Substitutions in a minibinder against a DUF1579 domain-containing protein

The target is a bacterial DUF1579 domain-containing protein: MKHSLVSFTRFALVTAVVLLGNSARAEDKEKSKPVELELIKASIGVWDAACEVWPQGRDKESVKLKGVETNRAYGEYWLASDFESEFMGQVSKVHSIVGYDLNQGKLVGKIIDHGPYMATMTGDYDQKAKTITWTTKVKTSSGKPMEQKTTVTLKSADKRLLVLSMLNQNTKKFSEFMRITYTRRK

The starting minibinder is: SSIDAFFDLLEKEFEEQKKEKGGDLKKKDFIFDPNSPEFLKFLKDMPEIFIMKIFEIILEFLQ

Structure prediction before any mutation:
Amino acid sequence: MKHSLVSFTRFALVTAVVLLGNSARAEDKEKSKPVELELIKASIGVWDAACEVWPQGRDKESVKLKGVETNRAYGEYWLASDFESEFMGQVSKVHSIVGYDLNQGKLVGKIIDHGPYMATMTGDYDQKAKTITWTTKVKTSSGKPMEQKTTVTLKSADKRLLVLSMLNQNTKKFSEFMRITYTRRK
Amino acid sequence: SSIDAFFDLLEKEFEEQKKEKGGDLKKKDFIFDPNSPEFLKFLKDMPEIFIMKIFEIILEFLQ
Repeated sequence: MKHSLVSFTRFALVTAVVLLGNSARAEDKEKSKPVELELIKASIGVWDAACEVWPQGRDKESVKLKGVETNRAYGEYWLASDFESEFMGQVSKVHSIVGYDLNQGKLVGKIIDHGPYMATMTGDYDQKAKTITWTTKVKTSSGKPMEQKTTVTLKSADKRLLVLSMLNQNTKKFSEFMRITYTRRK
Repeated sequence: SSIDAFFDLLEKEFEEQKKEKGGDLKKKDFIFDPNSPEFLKFLKDMPEIFIMKIFEIILEFLQ
């Protein structure tokens, strides 16, 4: 069976925290800057990642990994993100560009790794819940549709929780596939 | 491809486990051993690392 069709794992994570209420008031004649720009700014830096993955489902043993995410600004609207992890002596690297696209009024991103595939995602930030929800539509390695839903909860300025869930083809319900706890380094 | 090679590895290990259970094993009940020598060799021989793709493929195989 040929598995060259689109199937991607989504890890690109922009951790974002800022409550911008008092800074937005200072000089604004019309409306304050989109809150997503402060989200991007707050994501800059180096984050330690504690990853837990359930490749065999949540009722089976998990795989635990450690990673590092390095996030750099590219202008005011974009973040270049590099995620590195290691599994059983093999290094994995994921590069992403995420940002706030003024034309769409949405968070957007593209993710690549060393494989021949690229993924595109869109996101919405719920400032009240301090949660980013990323949505990606991809296909499995065998070409079947697969929906992924990723939430990133901003626990503090220095701590984030990512939860990636996948649609189970048998139950038709989302179940958690991966969890990452981010802690800002330094 | 490395993806095709990993599916072949999973299928082989599934069939071995199925044989041990008298031919009565469903894929959802298959238990993948991440410490198997064959998997460890596969990881060492990979020219490009798709760690999260590997985990996704395992989940897909079990469904």

All structures and outcomes here come from computation, not from experiment.

If the starting binder acquires p.Ile3Leu + p.Phe55Trp, which way does predicted binding move? Sharply downward. Binder Ile3 rests against target His3 and Tyr117, while Phe55, in the binder's third helix, sits among target Val53, Pro55, Val63, Leu65, Phe87 and Phe177. The variant cannot be placed reliably. Tryptophan may be too bulky for that hydrophobic pocket, though either substitution could be responsible.

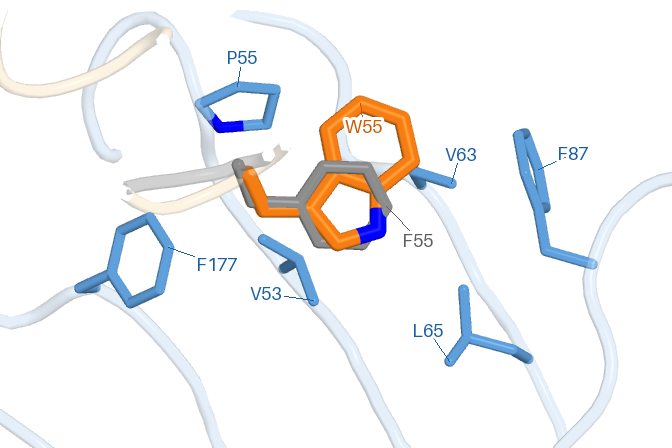
Binder p.Phe55Trp, old side chain gray and new orange, with target residues including Val53, Phe87 and Phe177 in blue. Throughout, dashed lines are the polar contacts of just the one model drawn; the text follows the consensus of the predictions, so the two can differ.

After p.Ile58Gly, does predicted binding go down? Yes, steeply. Ile58, in the binder's third helix, leans on target Pro55, and with glycine no dependable complex emerges. Glycine removes the nonpolar side chain and may also loosen the helix.

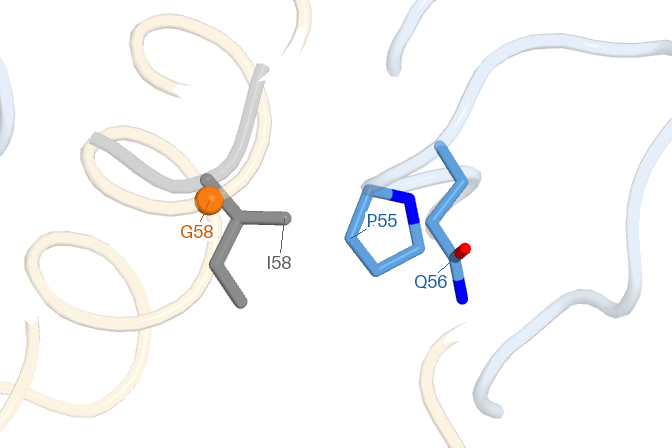
Binder p.Ile58Gly with target Pro55 and Gln56.

Does p.Pro34Phe leave predicted affinity unchanged? No, it rises. The binder's loop proline only grazes target Met88, whereas phenylalanine reaches target Pro55, Val63 and Phe87, probably extending the hydrophobic cluster around binder Phe55. Binder Lys53 also gains contact with target Tyr117. This variant becomes the running best.

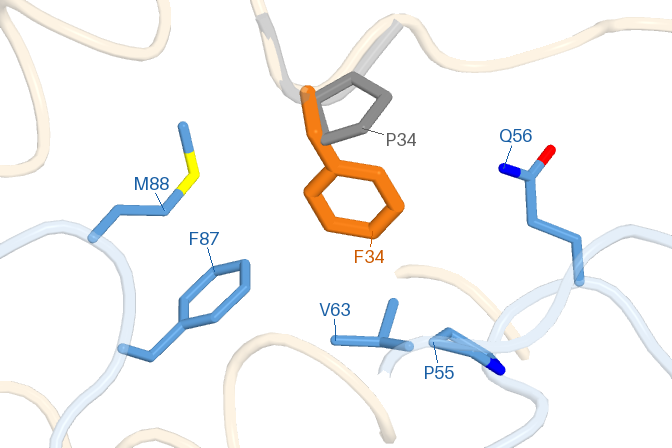
Binder p.Pro34Phe with target Pro55, Val63, Phe87 and Met88.

Suppose the running best takes on p.Asn35Val + p.Leu43Asn: where does modelled binding go? Far down. Binder loop residue Asn35 hardly meets target Met88, but Leu43, in the second helix, lies against target Met88 and Gln90, with a backbone hydrogen bond to the latter. The variant has no trustworthy placement. Putting a polar amide beside methionine is a plausible cost, though the valine may contribute.

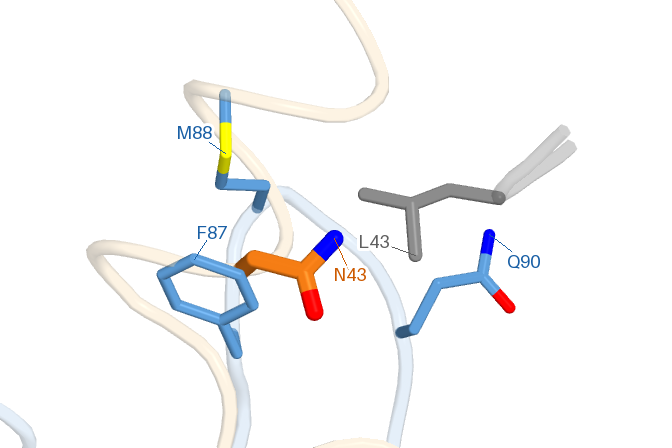
Binder p.Leu43Asn, overlaid on the earlier design's pose, with target Phe87, Met88 and Gln90.

Is binding expected to fall after p.Phe34Pro + p.Phe55Ile? Yes, greatly. The binder gives up both rings that cover target Pro55, Val63 and Phe87, and no convincing arrangement results. Isoleucine is hydrophobic too, but presumably cannot fill the space a ring does.

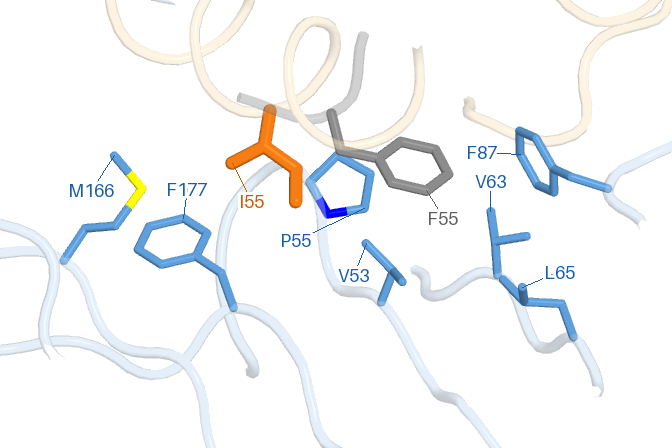
Binder p.Phe55Ile with target Val53, Pro55, Leu65, Phe87 and Phe177.

Does computed affinity stay the same with p.Leu40Lys + p.Phe50Pro? No, it increases. In the binder's second helix, Lys40 settles against target Met88, which leucine only brushed. In the following loop, Pro50 meets target Asp113, His114 and Tyr117, where phenylalanine scarcely reached Asp113. Binder Phe30 and Met46 gain backbone hydrogen bonds to target Lys60 and Gln90, respectively. A compact, rigid proline may seat the loop better, but the credit cannot be divided. Both substitutions are carried forward.

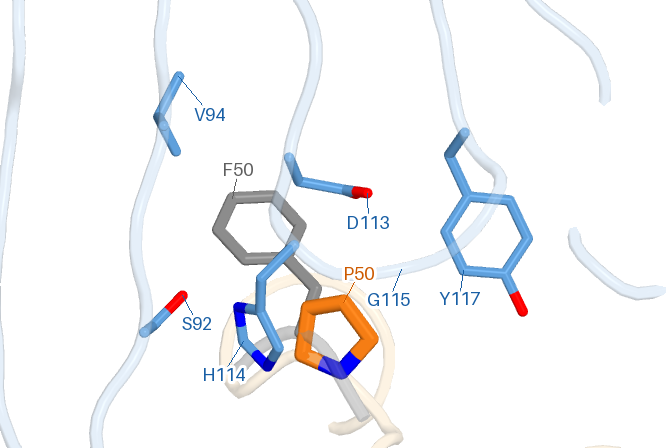
Binder p.Phe50Pro with target Asp113, His114 and Tyr117.

Which direction would predicted binding take with p.Ile57Ala + p.Leu59Arg? Neither; it stays about flat. In the binder's third helix, Ala57 loses isoleucine's contact with target Ser141. Arg59 keeps leucine's backbone bond to target Pro55 and its contact with Phe177, adding hydrogen bonds to target Ser175 and the backbone of Trp54, Pro55 and Glu176. Bonds to target Lys60 disappear, so gains and losses may cancel. The running best stands.

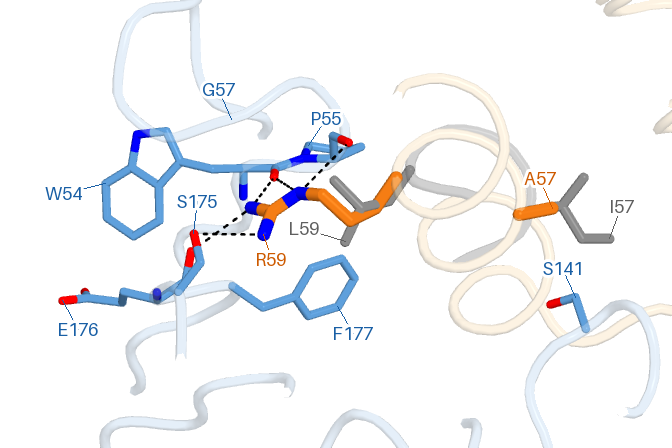
Binder p.Ile57Ala + p.Leu59Arg with target Trp54, Pro55, Ser141, Ser175 and Phe177.

Following p.Phe30His + p.Leu62Phe, does modelled binding weaken? Yes, it does. The backbone hydrogen bond at binder loop position 30 moves from target Lys60 to Gln56, while Phe62, in the third helix, touches target Gln56 as leucine did. Binder Phe34 loses contact with target Pro55, which may outweigh the packing gained elsewhere.

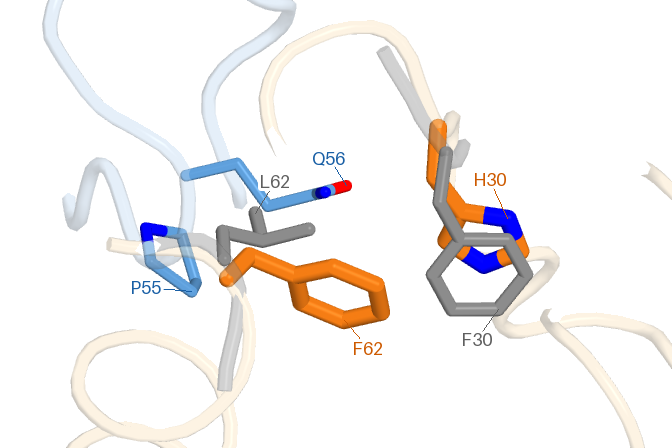
Binder p.Phe30His + p.Leu62Phe with target Pro55 and Gln56.

Does p.Glu56Asp + p.Glu60His leave predicted affinity intact? No, it drops. In the binder's third helix, Glu56 lies along target Met166 and Phe177, and Glu60 hydrogen-bonds to target Thr140, Ser142 and the backbone of Ser141 and Ser142. The replacements instead meet the target's N-terminal stretch, Asp56 at Phe8 and Thr9, His60 at Leu5 and Val6. These contacts seem a poor trade for glutamate's reach and hydrogen-bond network.

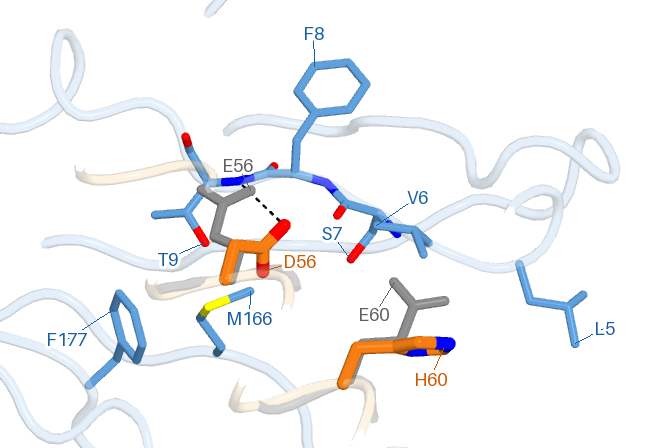
Binder p.Glu56Asp + p.Glu60His with target Leu5, Val6, Phe8, Thr9, Met166 and Phe177.

If the running best acquires p.Phe55Thr + p.Glu60Asn, where is binding expected to head? Steeply downward. Binder Thr55 retains target Val53, Pro55 and Phe177 but loses Val63, Leu65 and Phe87. Binder Asn60 merely skims target Leu5 and Thr140, and the whole binder shifts. An underfilled pocket and missing hydrogen bonds probably both matter.

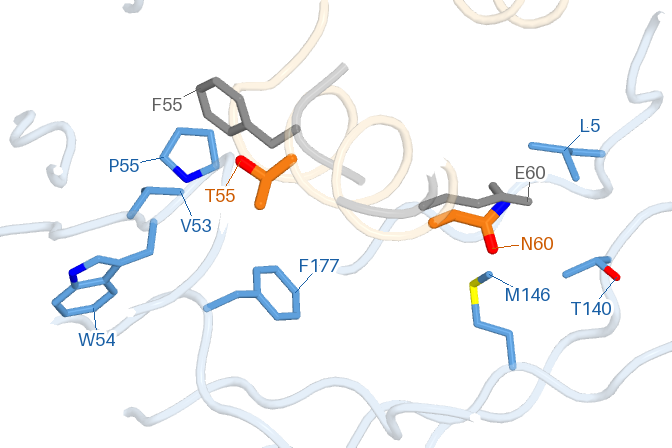
Binder p.Phe55Thr + p.Glu60Asn with target Val53, Pro55, Thr140 and Phe177.

After p.Ile31Val + p.Leu43Ala, does computed binding decline? Yes, it declines. Binder loop position 31 stays at the fringe of target Gln56 with either side chain. Binder Ala43 loses leucine's contact with target Met88, and binder Phe39 parts from target Phe87. Like the earlier asparagine trial, this suggests that position 43 needs nonpolar bulk, though neither isolates it.

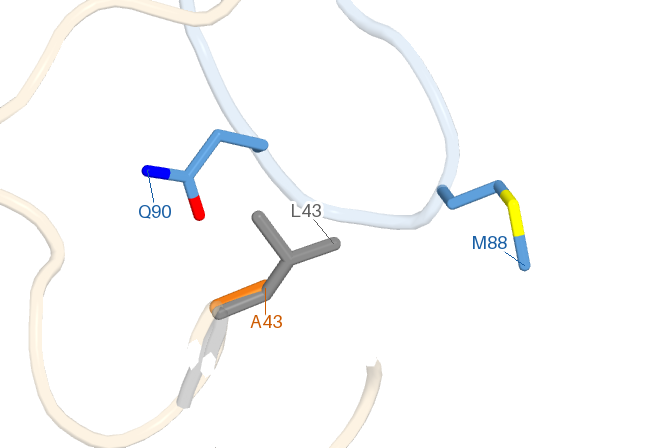
Binder p.Leu43Ala with target Met88 and Gln90.

Is predicted affinity preserved with p.Phe34Pro alone? No, it falls. The binder trades packing against target Pro55, Val63 and Phe87 for a glancing touch on Met88, supporting the ring's value. The fall is smaller than when p.Phe55Ile came along, hinting that isoleucine carries its own cost, although the running best has since changed.

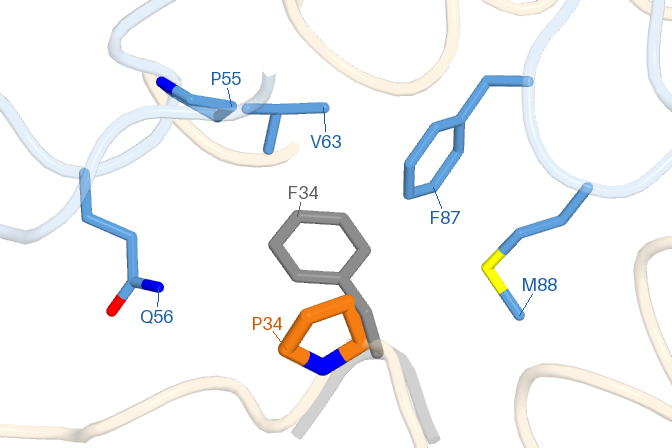
Binder p.Phe34Pro with target Pro55, Val63, Phe87 and Met88.

Given p.Lys28Asp + p.Pro50Thr, which way does modelled binding move? Downward. Binder loop position 28 keeps its backbone hydrogen bond to target Lys60 despite the reversed charge. Binder Thr50 holds target Asp113 and His114 but loses Tyr117, and binder Phe34 slips off target Pro55. Threonine may shape the loop less well than proline.

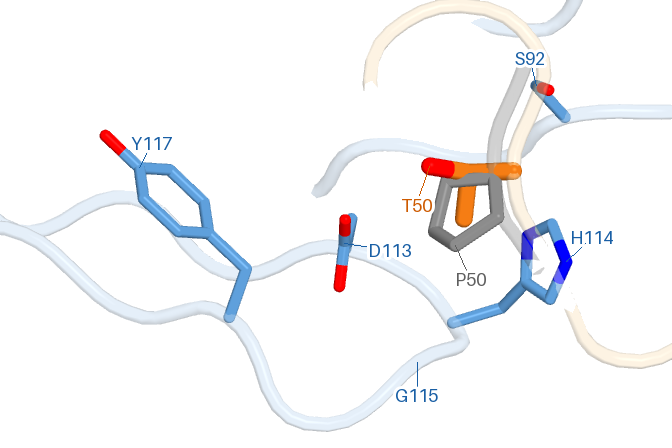
Binder p.Pro50Thr with target Asp113, His114 and Tyr117.

Does predicted binding go down after p.Lys28Asp + p.Ile51Tyr? No, it stays roughly level, and neither substitution is kept. Binder Asp28 again bonds to target Lys60. At the start of the binder's third helix, Tyr51 retains isoleucine's contacts with target Glu86, Phe87, Gln90 and Ser92, loses Val91, reaches Leu65 and hydrogen-bonds to Ser85. The site apparently has room for a ring. Since both trials share Asp28, threonine looks the likelier cause of the previous drop.

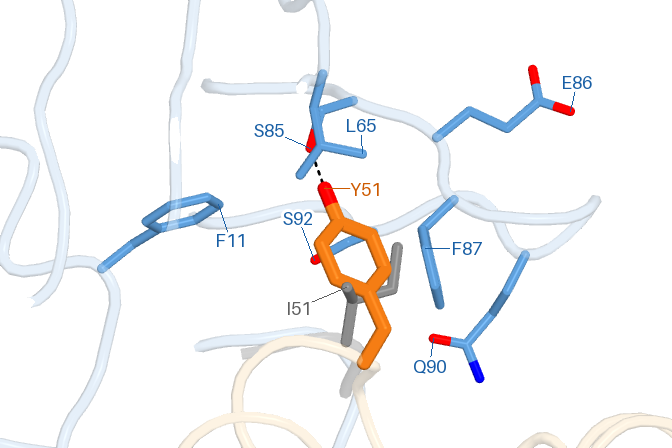
Binder p.Ile51Tyr with target Leu65, Ser85, Phe87 and Gln90.

Does p.Met46His + p.Ile57Ala leave computed affinity where it is? No, it improves. Binder loop residue His46 keeps methionine's backbone hydrogen bond to target Gln90, and Ala57 lets go of target Ser141, so the local contacts do not explain the gain. Elsewhere, binder Ile31, Leu43 and Pro50 pick up target Lys60, Gln90 and Ser92, respectively, while backbone bonds to Lys60 vanish. Both substitutions are kept.

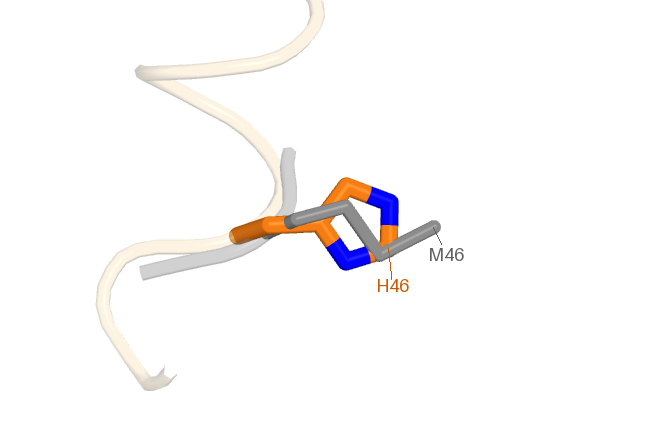
Binder p.Met46His, with no target residue near enough to be drawn.

This last variant is the best overall and is predicted to bind far better than the start. It carries p.Pro34Phe + p.Leu40Lys + p.Met46His + p.Phe50Pro + p.Ile57Ala, giving: SSIDAFFDLLEKEFEEQKKEKGGDLKKKDFIFDFNSPEFKKFLKDHPEIPIMKIFEAILEFLQ

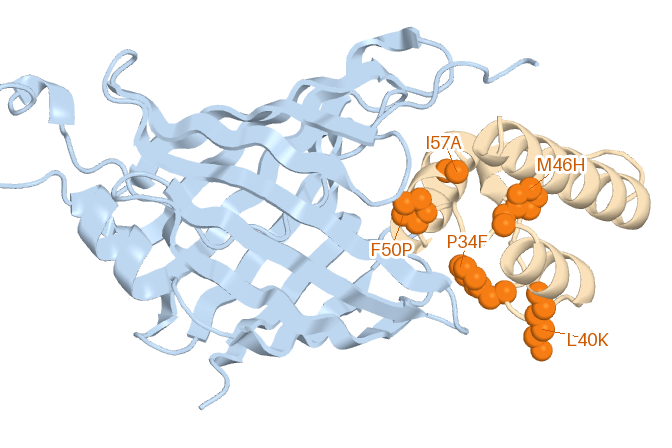
The final complex, target pale blue and binder pale orange, with side chains that differ from the start as orange spheres.

What, then, does this target want from a binder? The predictions favor phenylalanines at binder positions 34 and 55, covering the hydrophobic patch around target Pro55, Val63 and Phe87, with binder Ile58 alongside. They favor leucine at 43 near target Met88 and Gln90, proline at 50 against target Asp113, His114 and Tyr117, and glutamates at 56 and 60, the latter bonding around target Thr140. Binder Lys40, His46 and Ala57 belong to favored pairs, while tyrosine at 51 and arginine at 59 appear tolerated.

The predictions disfavor proline at 34 and glycine at 58, each tested alone. On the less direct evidence of paired substitutions, they also disfavor a larger or smaller side chain at 55, a small or polar one at 43, and giving up the carboxylate at 60.